Interviewer: The target is a cupin domain-containing protein from Gammaproteobacteria.

Target sequence: MKSKQIIEPEHTEFSGMCCDFLVTPDDTEGFFNVIEMHVAPEMGAPLHISFDEYKFFKIISGNIEFYAGDEVWKLQGGDSVMVNKGDKHGFKNISKTIATIVLVSSPPRHVDFFREMGTLPTPHDSKQVMKICERNRQQLLMP

Starting minibinder: NDDEDFIKELLKYFEKEFEEGFEKTDDEEVLENLFRQLKFNLRWYLKFFFGGYDEEEVKKFFKKLRKKFRRKRRRR

Designer: Every structure and outcome here is computed, not measured.

Interviewer: How would Q37R, F40L and Y45F change the interaction with the target?

Designer: They are predicted to weaken it greatly, so the starting sequence remains our working design. In that design, Gln37 hydrogen-bonds to the target's backbone at Gly69 and Glu71, Phe40 nestles among target residues including Tyr67 and Phe91, and Tyr45 bonds to the backbone of the target's Leu141. The mutant has no reliable pose, so no single mutation can be blamed.

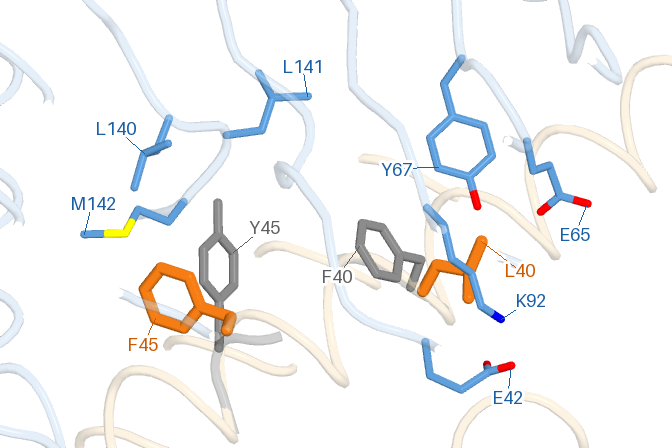
F40L and Y45F laid onto the earlier pose near target Tyr67, Lys92 and Leu141, with old side chains gray, new ones orange and target residues blue. In every panel, a dashed line is a polar contact in that particular model; some don't hold up in repeat predictions, and the text doesn't count them.

Interviewer: Is the mutant with L10A, R36E and K47F predicted to strengthen or weaken binding?

Designer: To weaken it sharply. Alanine only grazes the target's Pro143, where leucine rested. Glu36 escapes arginine's likely repulsion from the target's Lys74 but loses contact with its Glu65, perhaps because both are now negative. Phe47 gives up lysine's contact with the target's Met43.

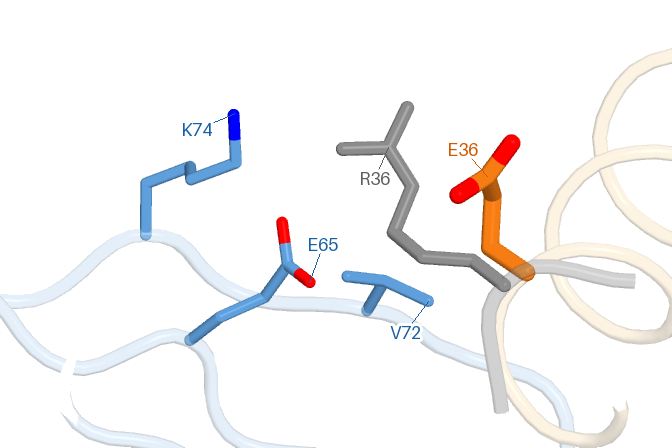
R36E with target Glu65, Val72 and Lys74.

Interviewer: Is the interaction likely to be reinforced by L10Y, Y13F and R36I?

Designer: Yes, likely reinforced, and this becomes the working design. On the first helix, Tyr10 reaches the target's Met142 as well as Pro143, while Phe13 still covers Leu141 through Pro143 without a hydroxyl. On the second, Ile36 touches the target only lightly but removes the positive charge near its Lys74. Wider nonpolar contact and less repulsion may both help, though their shares can't be separated.

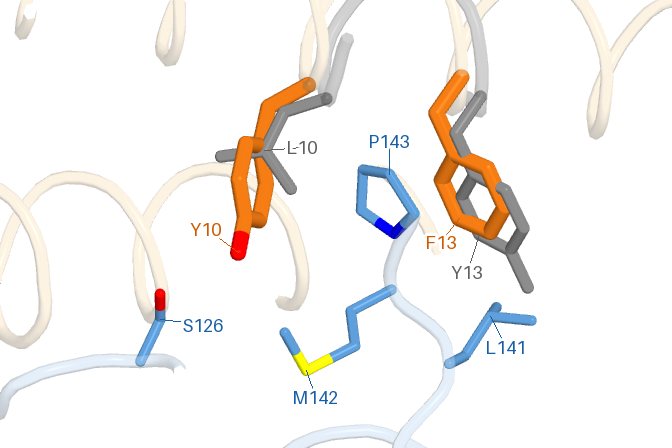
Y13F and L10Y with target Leu141, Met142 and Pro143.

Interviewer: Are G21K, V30K and R76Q an upgrade over the working design?

Designer: No, a predicted downgrade. Lys30 keeps valine's contact with the target's Asp70 and adds a salt bridge, while positions 21 and 76 make no lasting contact before or after. The binder's Glu9 leaves the target's Pro143, but the contacts don't really explain the result.

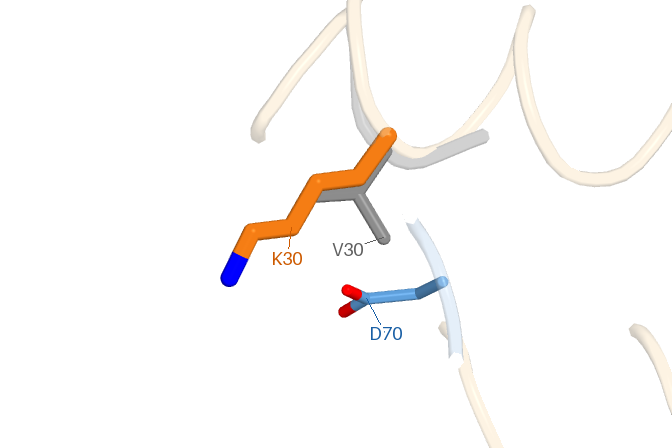
V30K with target Asp70.

Interviewer: Do Y10F, N33D and Q37M make the binder less effective?

Designer: Yes, far less in the prediction. Phe10 loses the target's Met142, and Asp33 shifts its backbone hydrogen bond from the target's Asp70 to Val72. Met37 still lies against the target's Leu47 and Tyr67, but without an amide it cannot make glutamine's bonds to the Gly69 and Glu71 backbone, a plausible cost.

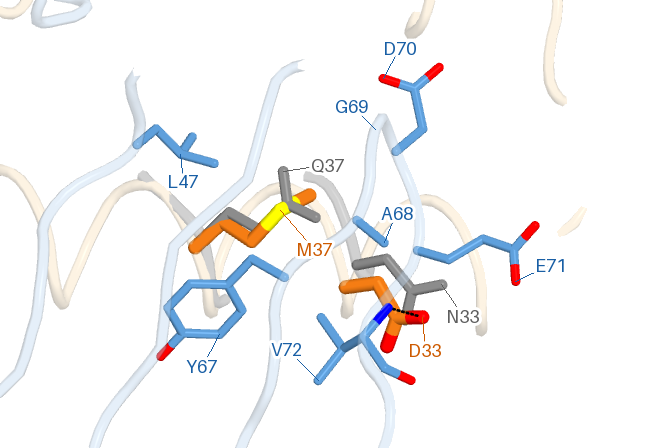
Q37M and N33D with target Tyr67 and Gly69 through Val72.

Interviewer: What would F13N, N33W and Q37L do to the interaction?

Designer: They are expected to weaken it severely, and no dependable pose emerges. Asn13 removes a ring from the target's nonpolar tail, while Trp33 and Leu37 replace the small amides that bonded to its Gly69–Glu71 loop. Any of these could contribute.

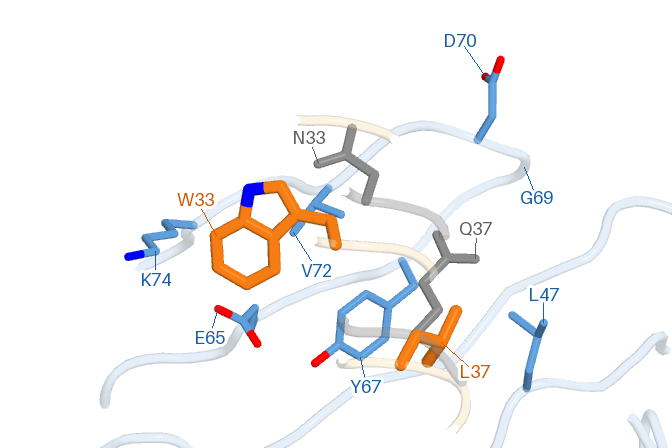
Q37L and N33W with target Leu47, Tyr67, Asp70 and Val72.

Interviewer: Are Q37R, W44L and F48D predicted to strengthen or weaken binding?

Designer: To weaken it greatly, with no trustworthy placement of the binder. Besides changing Gln37, this removes Trp44, which lay against the target's Ser15 and Pro46 and bonded to its Gly44 backbone. It also puts a charge where Phe48 met the target's Met43, probably a poor match.

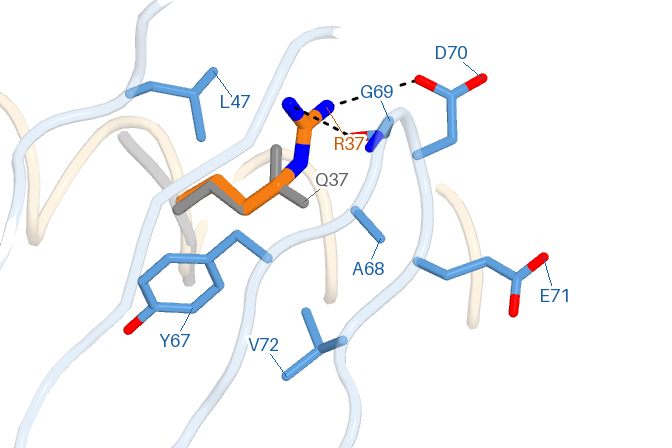
Q37R with target Leu47, Tyr67, Gly69 and Glu71.

Interviewer: Are F13L, E17Q and W44F likely to reinforce the interaction?

Designer: No, they likely undermine it. Phe44 keeps the target's Ser15 and Pro46 but lacks the indole NH to bond with Gly44. Leu13 retains only Pro143 of the tail that phenylalanine covered, and position 17 stays marginal. The lost bond and reduced coverage may both matter.

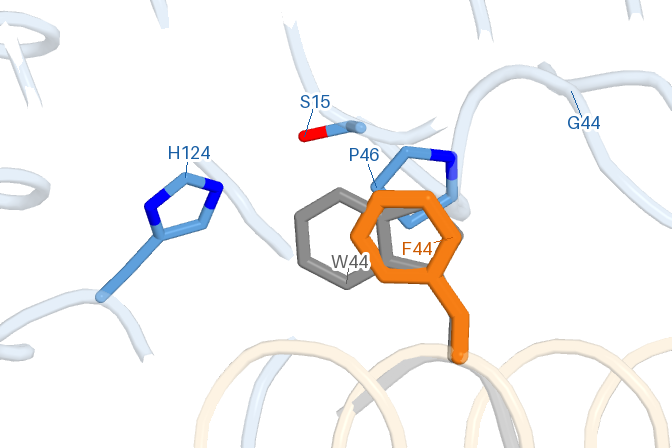
W44F with target Ser15, Gly44 and Pro46.

Interviewer: Would Y10L, F40L and W44F be an upgrade?

Designer: No, a large predicted downgrade, with the binder in a different pose. Leu10 still meets the target's Met142 and Pro143, but Leu40 leaves phenylalanine's pocket for the target's Glu42. Phe44 now lies along the target's Met43 through Pro46, without tryptophan's hydrogen bond. The original two rings may help hold the second helix in register.

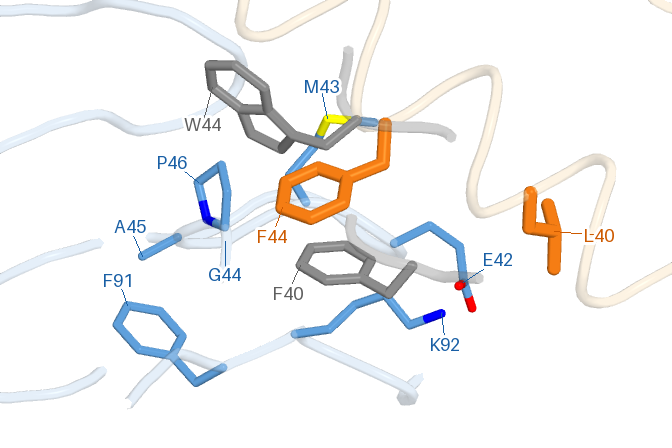
W44F and F40L with target Glu42 through Pro46, Phe91 and Lys92.

Interviewer: Do F13I, N33G and F49W leave the binder less effective?

Designer: Yes, much less, as modelled. Ile13 loses the target's Leu141. Gly33 drops the bond to the target's Asp70 backbone, and glycine also tends to destabilize helices. Trp49 keeps the target's His124, Ser126 and Val129 but trades Met142 for Leu140, so the larger ring brings no obvious gain.

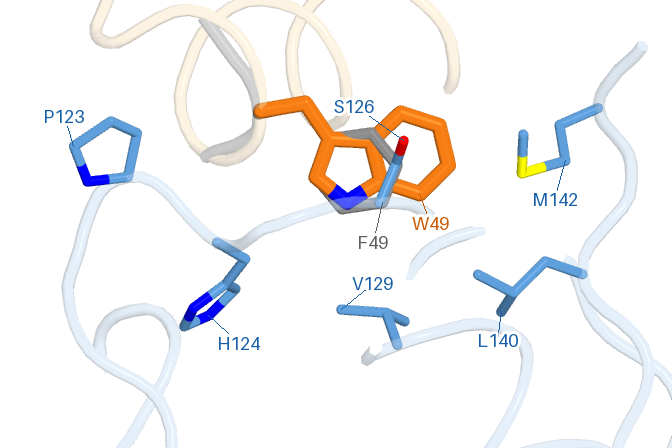
F49W with target His124, Val129, Leu140 and Met142.

Interviewer: How would E9K, F13L and F49M affect the interaction?

Designer: They are predicted to weaken it. Lys9 loses the target's Pro143, and Leu13 only brushes it. Met49 keeps the target's Ser126 and Val129 but lets go of His124 and Met142. Flexible aliphatic chains seem to cover these surfaces less well than phenylalanine does.

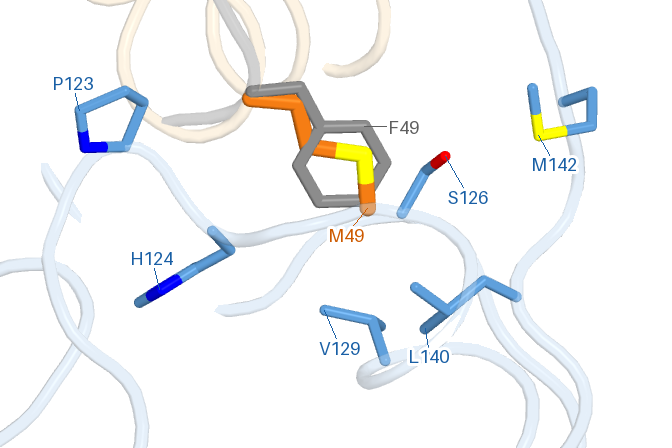
F49M with target His124, Ser126, Val129 and Met142.

Interviewer: Should E17Q, Q37H and F49Y strengthen or weaken binding?

Designer: The prediction is that they weaken it. His37 stays against the target's Leu47 and Tyr67 but makes neither of glutamine's backbone bonds, suggesting that polarity needs the right reach and geometry. Tyr49 loses the target's Met142, and Gln17 remains at the fringe.

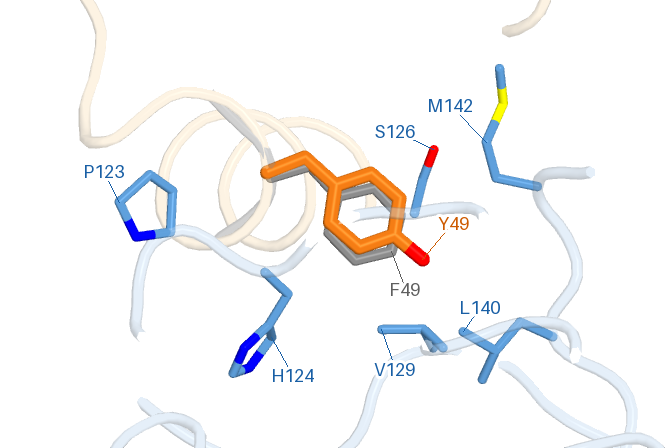
F49Y with target His124, Ser126, Val129 and Met142.

Interviewer: Is the interaction likely to be reinforced by I36Y, Q37Y and W44V?

Designer: No, likely badly undermined, and the pose is unresolved. Two adjacent tyrosines may crowd the area around the target's Tyr67, while valine offers neither tryptophan's broad face nor its bond to the target's Gly44.

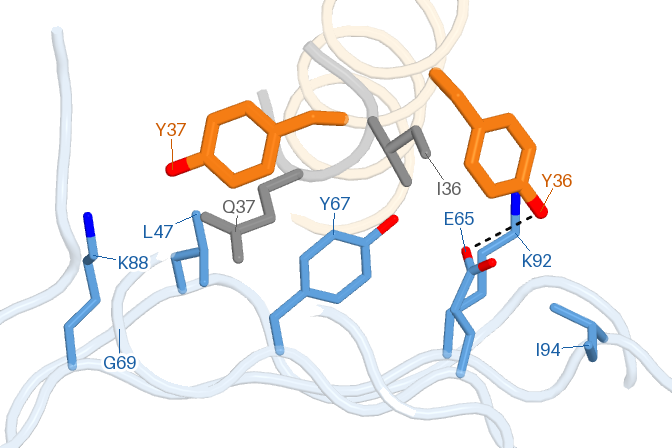
Q37Y and I36Y with target Leu47, Glu65, Tyr67 and Gly69.

Interviewer: Do E9Y, Y10I and N41M improve on the working design?

Designer: No, they are a predicted step down. Tyr9 keeps the target's Pro143, but Ile10 no longer reaches Met142. Met41 touches the target's Pro46, Leu47 and Leu141, yet forfeits asparagine's hydrogen bonds to the backbones of both leucines. Nonpolar contact may not repay that loss.

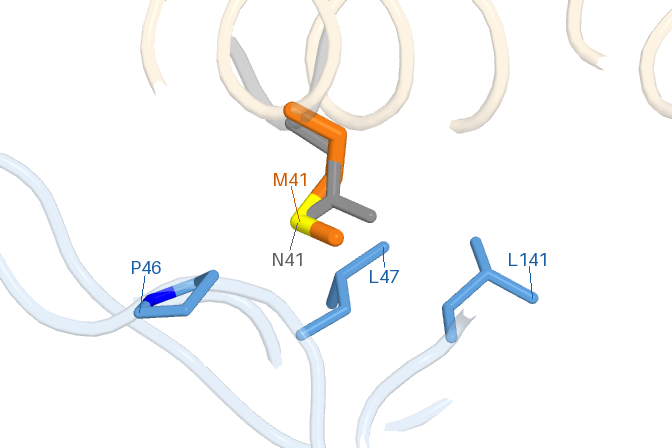
N41M with target Pro46, Leu47 and Leu141.

Interviewer: Do F13I, F14R and F40Y render the binder less effective?

Designer: Yes, the predicted loss is large. Ile13 holds only the target's Pro143, although Arg14 picks up Met142. Tyr40 gains hydrogen bonds to the target's backbone at Ala45 and Phe91 but loses Met43 and Gly44. The hydroxyl may shift the ring in its pocket, though the other mutations could be responsible.

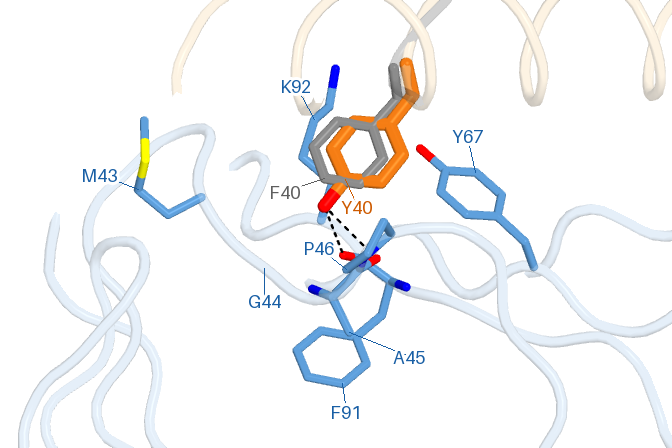
F40Y with target Met43, Gly44, Ala45 and Phe91.

Interviewer: How would F13W, F40M and N41V change the interaction?

Designer: They are expected to weaken it drastically, leaving no credible pose. Methionine lacks the flat ring that sat by the target's Tyr67 and Phe91, and valine cannot make Asn41's hydrogen bonds. Whether the bulkier Trp13 fits is unknown.

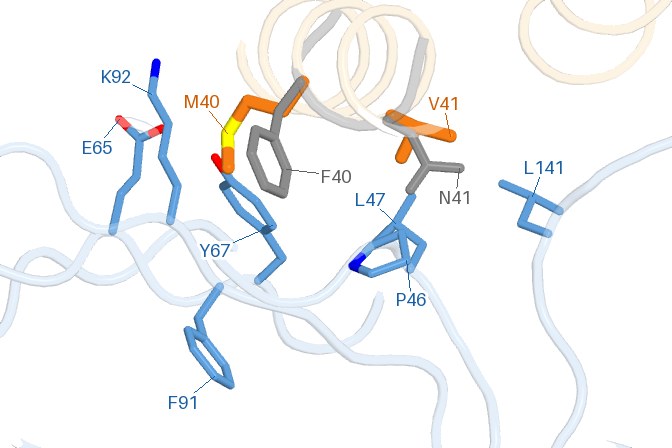
F40M and N41V laid onto the earlier pose near target Pro46, Leu47, Tyr67 and Phe91.

Interviewer: Is the mutant with V30I, F40I and F48G predicted to bind more strongly or more weakly?

Designer: Far more weakly, again without a settled pose. V30I is a modest change beside the target's Asp70. The likelier costs are losing Phe40's pocket-filling ring and Phe48's contacts with the target's Ser15 and Met43. Glycine might also loosen the backbone that bonds to the target's His124.

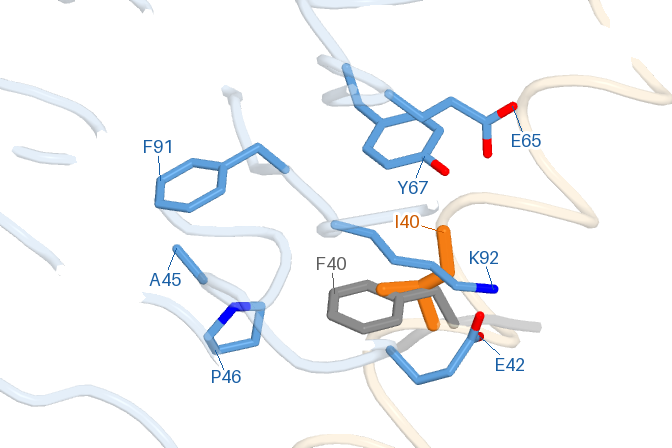
F40I with target Ala45, Tyr67, Phe91 and Lys92.

Interviewer: Are F6M, G21K and R73K likely to reinforce the interaction?

Designer: Yes, likely reinforced, so this is the new working design. Lys21 forms a salt bridge with the target's Asp70, where glycine made no contact. Met6 just brushes the target's Ser126, and position 73 stays off the interface. The bridge may help, but it isn't isolated, and the binder's Asn41 loses its bond to the target's Leu141. G21K made no bridge in the earlier mutant, perhaps because Lys30 took that partner.

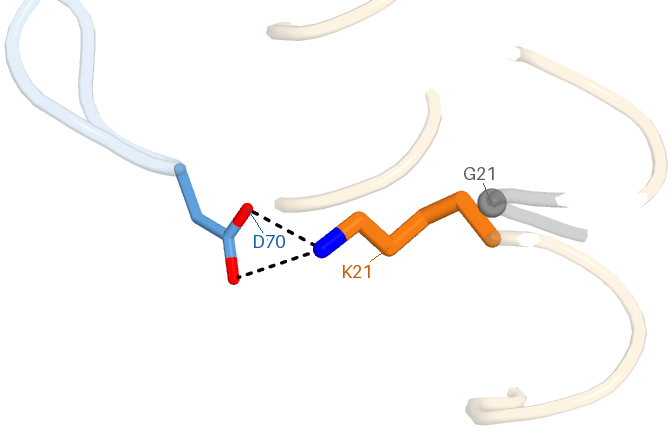
G21K with target Asp70.

Interviewer: Are N33V, Q37M and F49H an upgrade over the working design?

Designer: No, a steep predicted downgrade. Val33 and Met37 touch the target's Tyr67 but give up the amides' bonds to its Gly69–Glu71 backbone. His49 keeps only the target's Val129, and the binder's Phe40 slips off the target's Tyr67 and Phe91. A new salt bridge from binder Glu17 to target Lys88 apparently cannot compensate.

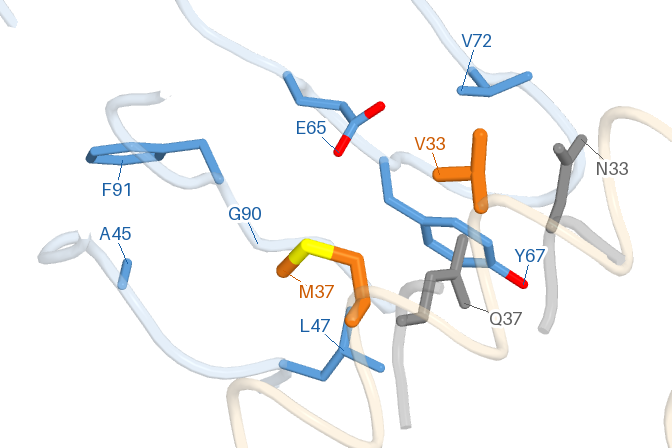
Q37M and N33V with target Leu47, Tyr67, Val72 and Gly90.

Interviewer: Which design comes out best overall?

Designer: The one carrying L10Y, Y13F and R36I together with F6M, G21K and R73K. Its interface is confidently modelled, and it is predicted to bind better than the start.

Final sequence: NDDEDMIKEYLKFFEKEFEEKFEKTDDEEVLENLFIQLKFNLRWYLKFFFGGYDEEEVKKFFKKLRKKFRRKKRRR

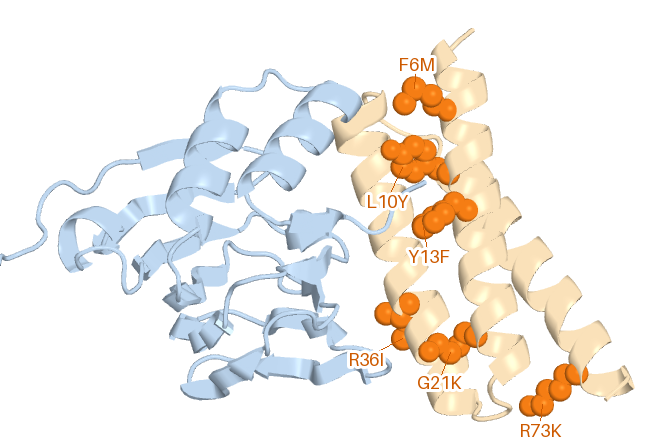
The final complex, with the target pale blue, the binder pale orange and side chains that differ from the start as orange spheres.

Interviewer: What does this target want from a binder?

Designer: The predictions favor a second helix that combines aromatic rings with well-placed amides. Phe40 fills the pocket by the target's Tyr67 and Phe91, Trp44 covers its Pro46 and bonds to Gly44, and Tyr45, Phe48 and Phe49 extend the contact toward its His124, Val129 and tail. The binder's Asn33, Gln37 and Asn41 supply hydrogen bonds to the target's backbone.

On the first helix, they favor Tyr10 and Phe13 against the target's Met142 and Pro143, and possibly Lys21 opposite its Asp70. A neutral, moderately sized residue at binder position 36 appears to suit the mixed charges of the target's Glu65 and Lys74.

They argue against replacing the amides with nonpolar or bulky groups, shrinking the rings, or altering Phe40 or Phe49 even to other aromatics. A new salt bridge or hydrogen bond does not guarantee a predicted gain. Since the mutations always come in groups, each single-position preference remains an inference.